The starting design was a nanobody against the uncharacterized Saccharomyces cerevisiae protein YDL144C, and it had no reliably modelled position on that target.

Target sequence: MSRILVIGAGGVGVITALSLWLKKESDVSLVVRSDYDRVLKHGYTIESCDYGRLEGWRPHHIYSSVEDAASAADNQGYNYIVVTTKNIIDGPVNSRVSNIIRPVLEKNKELHGPQLTTHILLVQNGIDIEKEIWAEFPREQYRYTVLSGIQLIGSTKIGSGHISQVGQDHLSCGAFDPQDAAAIQAANDFVRMYSNEGQNFVEFDPRVRYSRWKKLLYNAAINTSTALVGLDVPRCLEFGVNKKSTEIEVFHPAMREIIAIAASEGIIIEEEFITMFTEITRKKVFKPSMCVDCEKGQLMELEVILGNPIRIAKRNGVATPTLSILYNLLVLVQAKLKERKGLLKFDEKTATLVDE

Starting nanobody: QVQLVESGGGLVQPGGSLRLSCAASGFVFSRYHMNWVRQPPGKGLEWVSSISSSGGETVYADSVEGRFTIIRDNDKKMVYLQMTSLKTEDTAVYYCAREFTHESESWNMDHEGQGTQVTVSS

Structure prediction before any mutation:
């Protein structure tokens, strides 16, 4: 029976824990931060289009922190660490994924040495998100794999301990390193453990890099633009000059730049996705997740969605005029959000940032 | 297994009509938005129409609005595309596709069937 730690108790994380729990093949632990006391006492209320209504539900274990999960007296080591938090590389250092998962990796190593391979599943947006893990945890000292999870789900925390899922759960899971047989096996095993046939859709993804670059066309062009201006996609399109300038001068050029960057990395993304993604979203009055995050005063996943592809473009000699404008304006929006949160301080007498 | 099987295509003259069908199996059909997409000769895929999971909302590409009607029958797990006033530029292989988008991130829509050929020629 696999031991699974789910980190992040937003809508995605709670439904991930529920799906694994319902399958009855895994020992499921969930890290529940601000809602810990409420969930400990009353459990979750879940209204799920896939899994039904549950009252007073808990996974097998809940913890108030990753450190508590790792130091629990009955911890026998986790086979899977599932990270569903947003990846804010430019945020607080303790929010970095490597720092978040480190207590578990250290405890697994202490308990089992090289006998337990830890499977780290990143259910996060963006590209190059695995590289921090590889850099921070040398393979000489740690036994792990890194897996990619792309989850399409309409699941929201609507109150303390209350989850509403209105969009069907779809997960694509694969190995970041396509030559890592242990990672491929772990991804296939996770697909089996997560699948509740007839209630969700779960598939193995043999081309993780392609899938993430394809998703980035949408994220880097549309999520970023809507976040910058605070508008849903239909408004962005209708408010453009002659109802055309937003797609012609912003969305399509940004997507073409992503395609060029992906190509410089050996990943071919079909150009028809430029118009397809624009057209199927044209009439959907809904704000993308980055726009919503910004409106809630939360930090954006700016570096993994725009910063990382731009850094790749610079290394490979690919021009990114549209992406660079979007990125640099959103860096200012992110700095404003950080200032409001007390993570950045500006000295108005000197007109400079306050040094540490 | 997920299966989408398209049918109803054929050769028709300009101004004519056709009704395409898509039979779905292997998933909870009533929980997905469904789409028709088409591939004209020598071109990439074009989105044609969407219908919400309940059937209450329909959306059309400008090129087909007023001429095509998307319909679904959740009991029979069927999607239809009623096409009228057909033009030569409607010539394409037509596919139905599931839509996995629930937060306005409509990037993951792939066709899964063989498609059905529509040829509009005088």

Every structure described here, and every gain, loss or neutral effect, was computed rather than measured. Residues are numbered sequentially along each chain, without an antibody numbering scheme. Each variant was made from the current lead, initially the starting design.

The H102S/N108Y variant's predicted affinity for the target was maintained. Both mutations lay in CDR3, the nanobody's long third binding loop, where one removed a ring and the other added one. The binder's placement remained uncertain, so no contacts could explain the result, and neither mutation was kept.

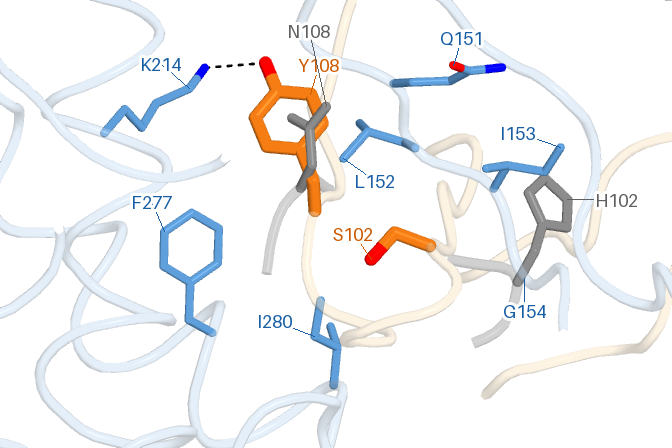
H102S/N108Y is shown with the old binder laid onto the new pose, old side chains in gray, new ones in orange, and target residues including Leu152, Lys214 and Phe277 in blue. These views use one predicted model apiece and draw its polar contacts as dashes; only those that persist from model to model count as bonds in the text.

In the V28E/S104L variant, predicted recognition of the target was poorer. The pair put a negative charge in CDR1 and replaced a small polar CDR3 residue with a hydrophobic one. Without a trustworthy pose before or after, the cause was unclear. The starting design remained the current lead.

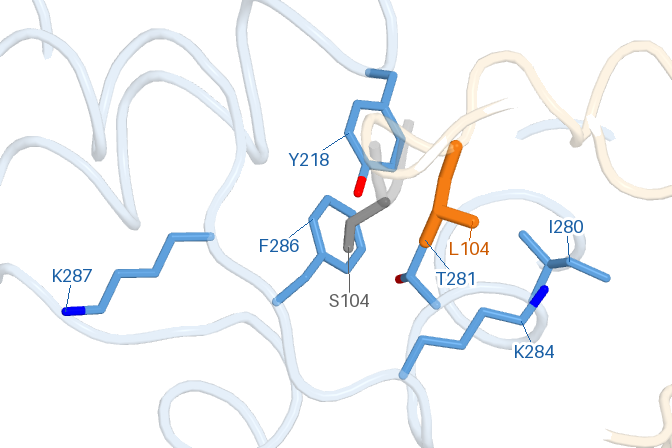
S104L is shown with target residues including Tyr218, Ile280 and Phe286.

Following S106F/N108M, the binder was predicted to bind much more strongly. With these polar CDR3 residues made hydrophobic, a well-defined pose emerged. Phe106 nestled among the target's Tyr218, Phe277, Ile280, Thr281 and Phe286, while Met108 lay against target Phe277 and Ile280. This largely helical, nonpolar patch probably suited an aromatic ring and a flexible methionine, which can shield it from water better than serine and asparagine. Neither mutation could be credited alone, and both were carried forward in the current lead.

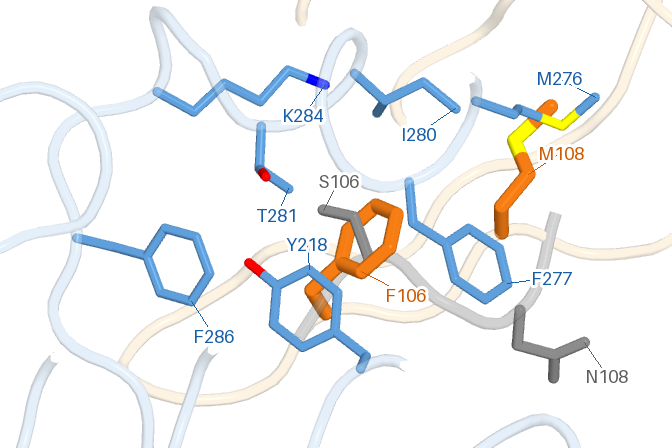
S106F/N108M is shown with target residues including Tyr218, Phe277, Ile280 and Phe286.

For H33D, the model expected binding to hold. His33, in CDR1, only grazed target Lys284, and aspartate did the same, forming no salt bridge despite its complementary charge. Nearby, target Gln168 lost its hydrogen bond with binder Tyr32 but gained bonds with His102 and the Arg31 backbone, perhaps an even trade. The mutation was set aside.

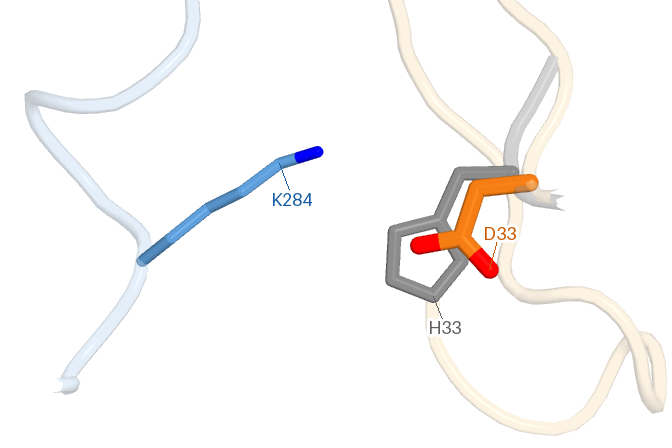
H33D is shown with target Lys284.

The F100L/M109H variant's predicted affinity probably decreased. In CDR3, Phe100 had rested against target Leu152, Ile153 and Gly167, whereas leucine met Leu152 and His170. Met109 had leaned on target His170, but histidine only skimmed that residue, Glu203 and Lys214. A looser fit may have been responsible, although CDR1 contacts also rearranged. The current lead was unchanged.

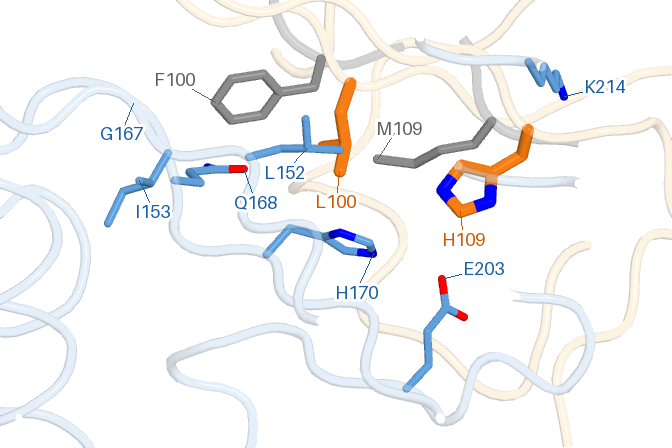
F100L/M109H is shown with target residues including Leu152, Ile153, Gly167 and His170.

In the E103G/M109F variant, modelled recognition was poorer. Binder Glu103 had lain along target Gly154 and Val166, while glycine, lacking a side chain, made only glancing contact with Gly154 and Phe286. Position 109 left target His170 for Met276 and Ile280, and the pose shifted. The new hydrophobic contacts apparently did not make up for lost packing or a more flexible loop, and the pair was dropped.

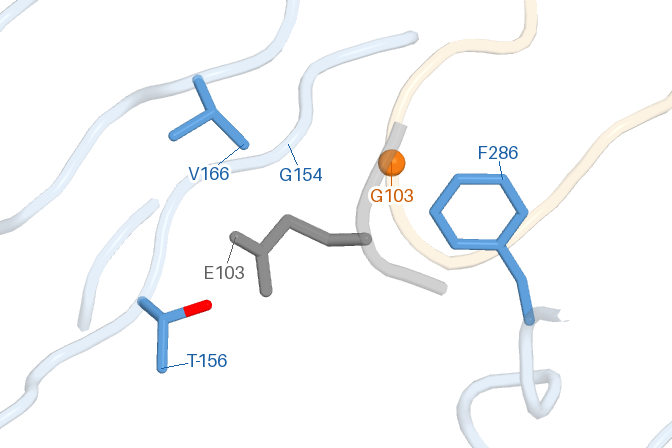
E103G is shown with target Gly154, Thr156, Val166 and Phe286.

Following E103W/M109W, the binder was predicted to bind far more weakly. Where Glu103 had met target Gly154 and Val166, and Met109 had met His170, the nanobody could no longer be placed with confidence. One or both tryptophans may have been too bulky for CDR3 to seat properly. The current lead kept its glutamate and methionine.

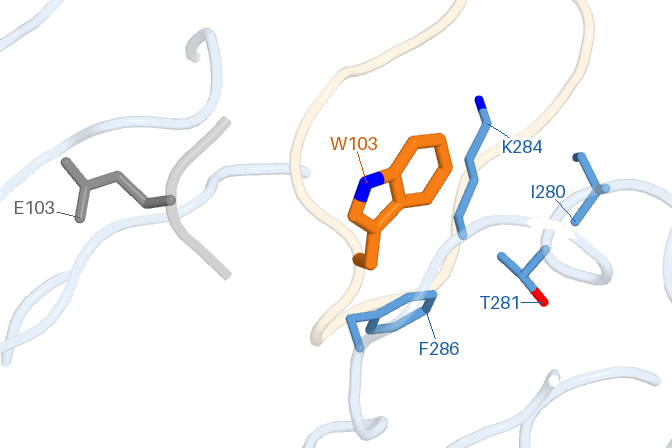
E103W is shown with target Ile280, Thr281, Lys284 and Phe286, with the old binder laid onto the new pose.

For H33W, the model expected binding to rise sharply. Tryptophan pressed against target Lys284, which histidine and aspartate had scarcely reached. Lysine carries its charge on a long hydrocarbon stem, and a broad indole ring can interact favorably with both, so reach and surface area plausibly mattered more here than opposite charge. Elsewhere, binder Leu45 gained a backbone hydrogen bond to target Glu272, while binder Thr101 lost contact with Phe286 and binder Glu105 lost its salt bridge to Lys215. H33W joined the current lead.

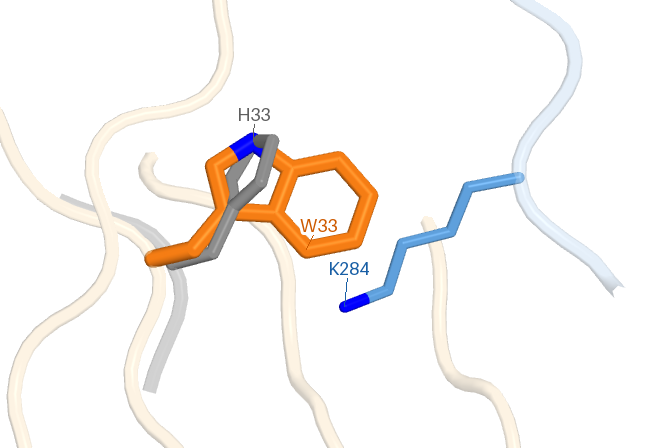
H33W is shown with target Lys284.

The V28T/F100L variant's computed affinity decreased greatly. Binder Val28 had brushed target Gln168 and Gly198, and threonine brushed only Gly198. Leu100 again gave up target Ile153 and Gly167 for His170. The pose shifted, separating binder Phe27 from target Phe201 and binder Tyr32 from target Gln168. The recurrence of F100L in a weaker variant suggested that the phenylalanine ring helped seat the binder, though it was never changed alone. Neither mutation was retained.

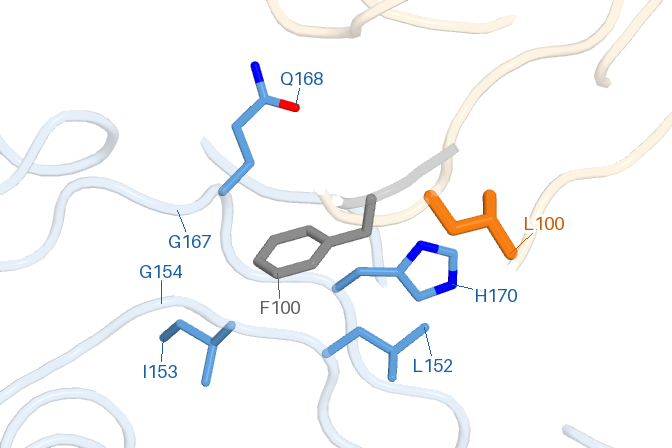
F100L is shown with target residues including Leu152, Ile153, Gly167 and His170.

In the R31Q/V59H variant, predicted recognition was intact. Arg31, in CDR1, had formed a salt bridge with target Asp50 and a hydrogen bond to the Cys49 backbone. Glutamine lost both but stayed against target Gln168 and bonded to its backbone. At position 59, just past CDR2, histidine contacted target Lys283 and Lys284 as valine had. Some framework hydrogen bonds also disappeared, suggesting that these polar links were replaceable, as those competing with water often are. The current lead stood.

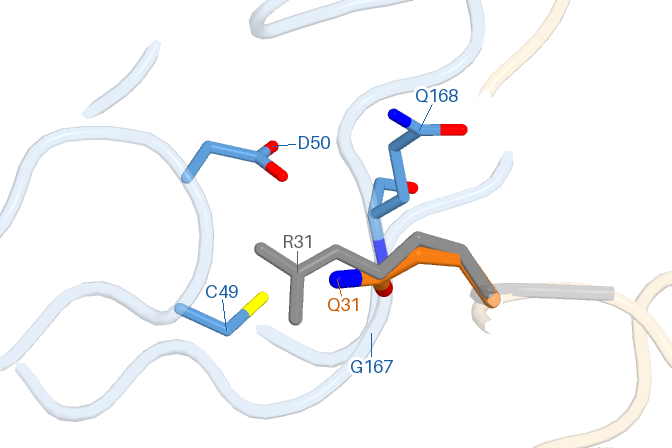
R31Q is shown with target Cys49, Asp50, Gly167 and Gln168.

Following V28T/V59Y, the binder was expected to bind about as strongly as before. Thr28 turned valine's light touch on target Gly198 into a hydrogen bond to its backbone, and Tyr59 took valine's place against target Lys283 and Lys284. The tolerance of V28T here pointed further toward F100L as the earlier liability. The pair was not adopted.

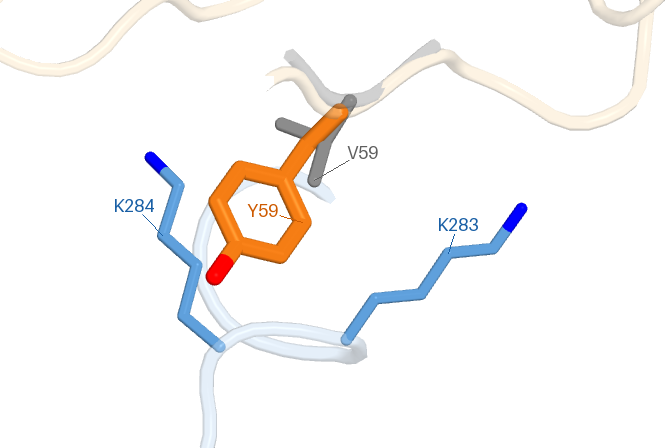
V59Y is shown with target Lys283 and Lys284.

For V59F/H102Q, the model expected binding to rise slightly. Phe59 kept valine's contacts with target Lys283 and Lys284, while Gln102 reached target Val166 as well as Gly167, which histidine had already met. Either the wider CDR3 contact or better cover of the lysine stems could have helped, although variants with other rings at position 59 had brought no gain. Both mutations entered the current lead.

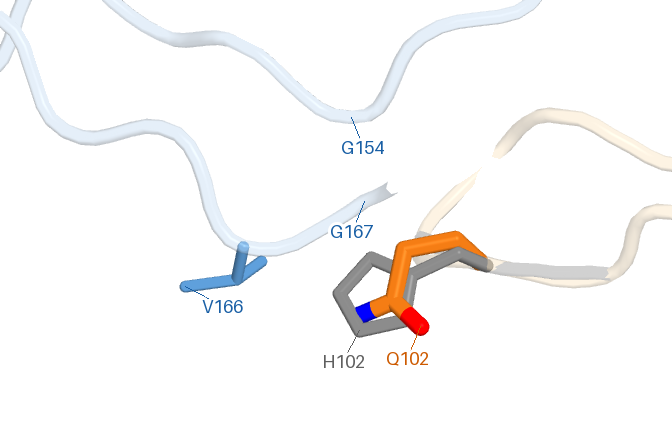
H102Q is shown with target Gly154, Val166 and Gly167.

The Y32N/F59D variant's predicted affinity decreased steeply. Binder Tyr32 had both packed against and hydrogen-bonded to target Gln168 and His170, and Phe59 had covered target Lys283 and Lys284. Without these rings, no dependable pose remained. Asparagine may have been too short to replace tyrosine, and aspartate offered little nonpolar surface to the lysines, but the two effects could not be separated. The variant was discarded.

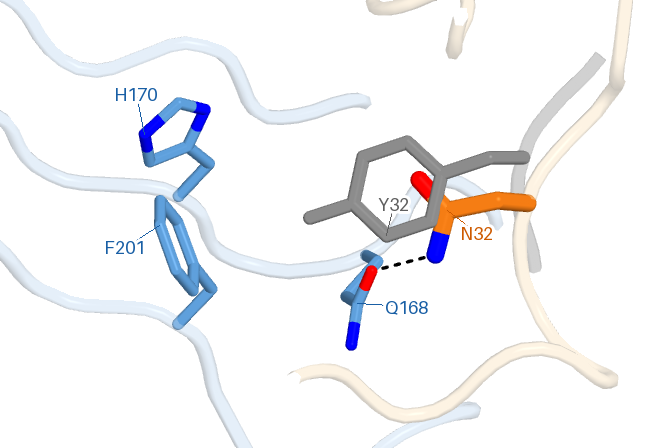
Y32N is shown with target Gln168, His170 and Phe201.

In the R98W variant, computed recognition was poorer. At the base of CDR3, tryptophan preserved arginine's contact with target Phe201 and added His170. However, binder Phe27 lost Phe201, Tyr32 lost its packing with His170, and Arg31 lost its salt bridge to target Asp50. The bulky ring seemed to displace CDR1 from shared partners, at a cost that new CDR3 hydrogen bonds did not repay. Arg98 stayed.

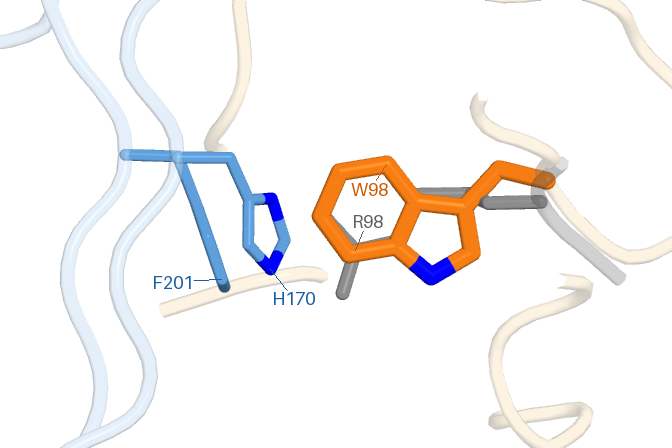
R98W is shown with target His170 and Phe201.

The best design overall carried H33W/V59F/H102Q/S106F/N108M. It had a confidently modelled interface and was predicted to bind far better than the start.

Final nanobody: QVQLVESGGGLVQPGGSLRLSCAASGFVFSRYWMNWVRQPPGKGLEWVSSISSSGGETFYADSVEGRFTIIRDNDKKMVYLQMTSLKTEDTAVYYCAREFTQESEFWMMDHEGQGTQVTVSS

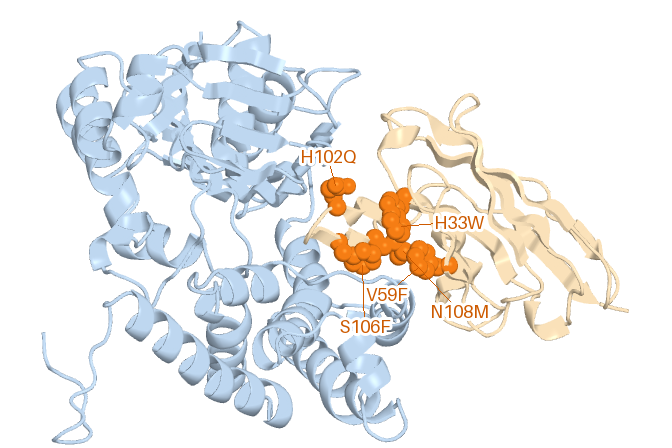
The whole final complex is shown with the target in pale blue, the binder in pale orange, and the side chains that differ from the start as orange spheres.

For this target, the predictions favored hydrophobic side chains at binder positions 106 and 108, with phenylalanine and methionine together covering the patch around target Tyr218, Met276, Ile280 and Phe286. They also strongly favored tryptophan at 33 against target Lys284, and slightly favored Phe59 paired with Gln102. Binder Tyr32, Phe100, Glu103 and Met109 appeared worth preserving against the strands and loops around target Leu152, Val166 and His170, though that evidence came from paired mutations. In the final model, salt bridges completed the interface, joining binder Asp62 and Glu65 to target Lys283, Glu99 to Lys284, and Asp110 to Lys214.

Binder positions 28, 31 and 59 tolerated some uncharged substitutions. The predictions disfavored tryptophan at 98, along with variants that shrank Phe100, removed the rings at 32 and 59 together, or combined glycine or tryptophan at 103 with a large aromatic at 109. Beside the target's Lys283 and Lys284, they favored adding broad packing surface over adding more negative charge.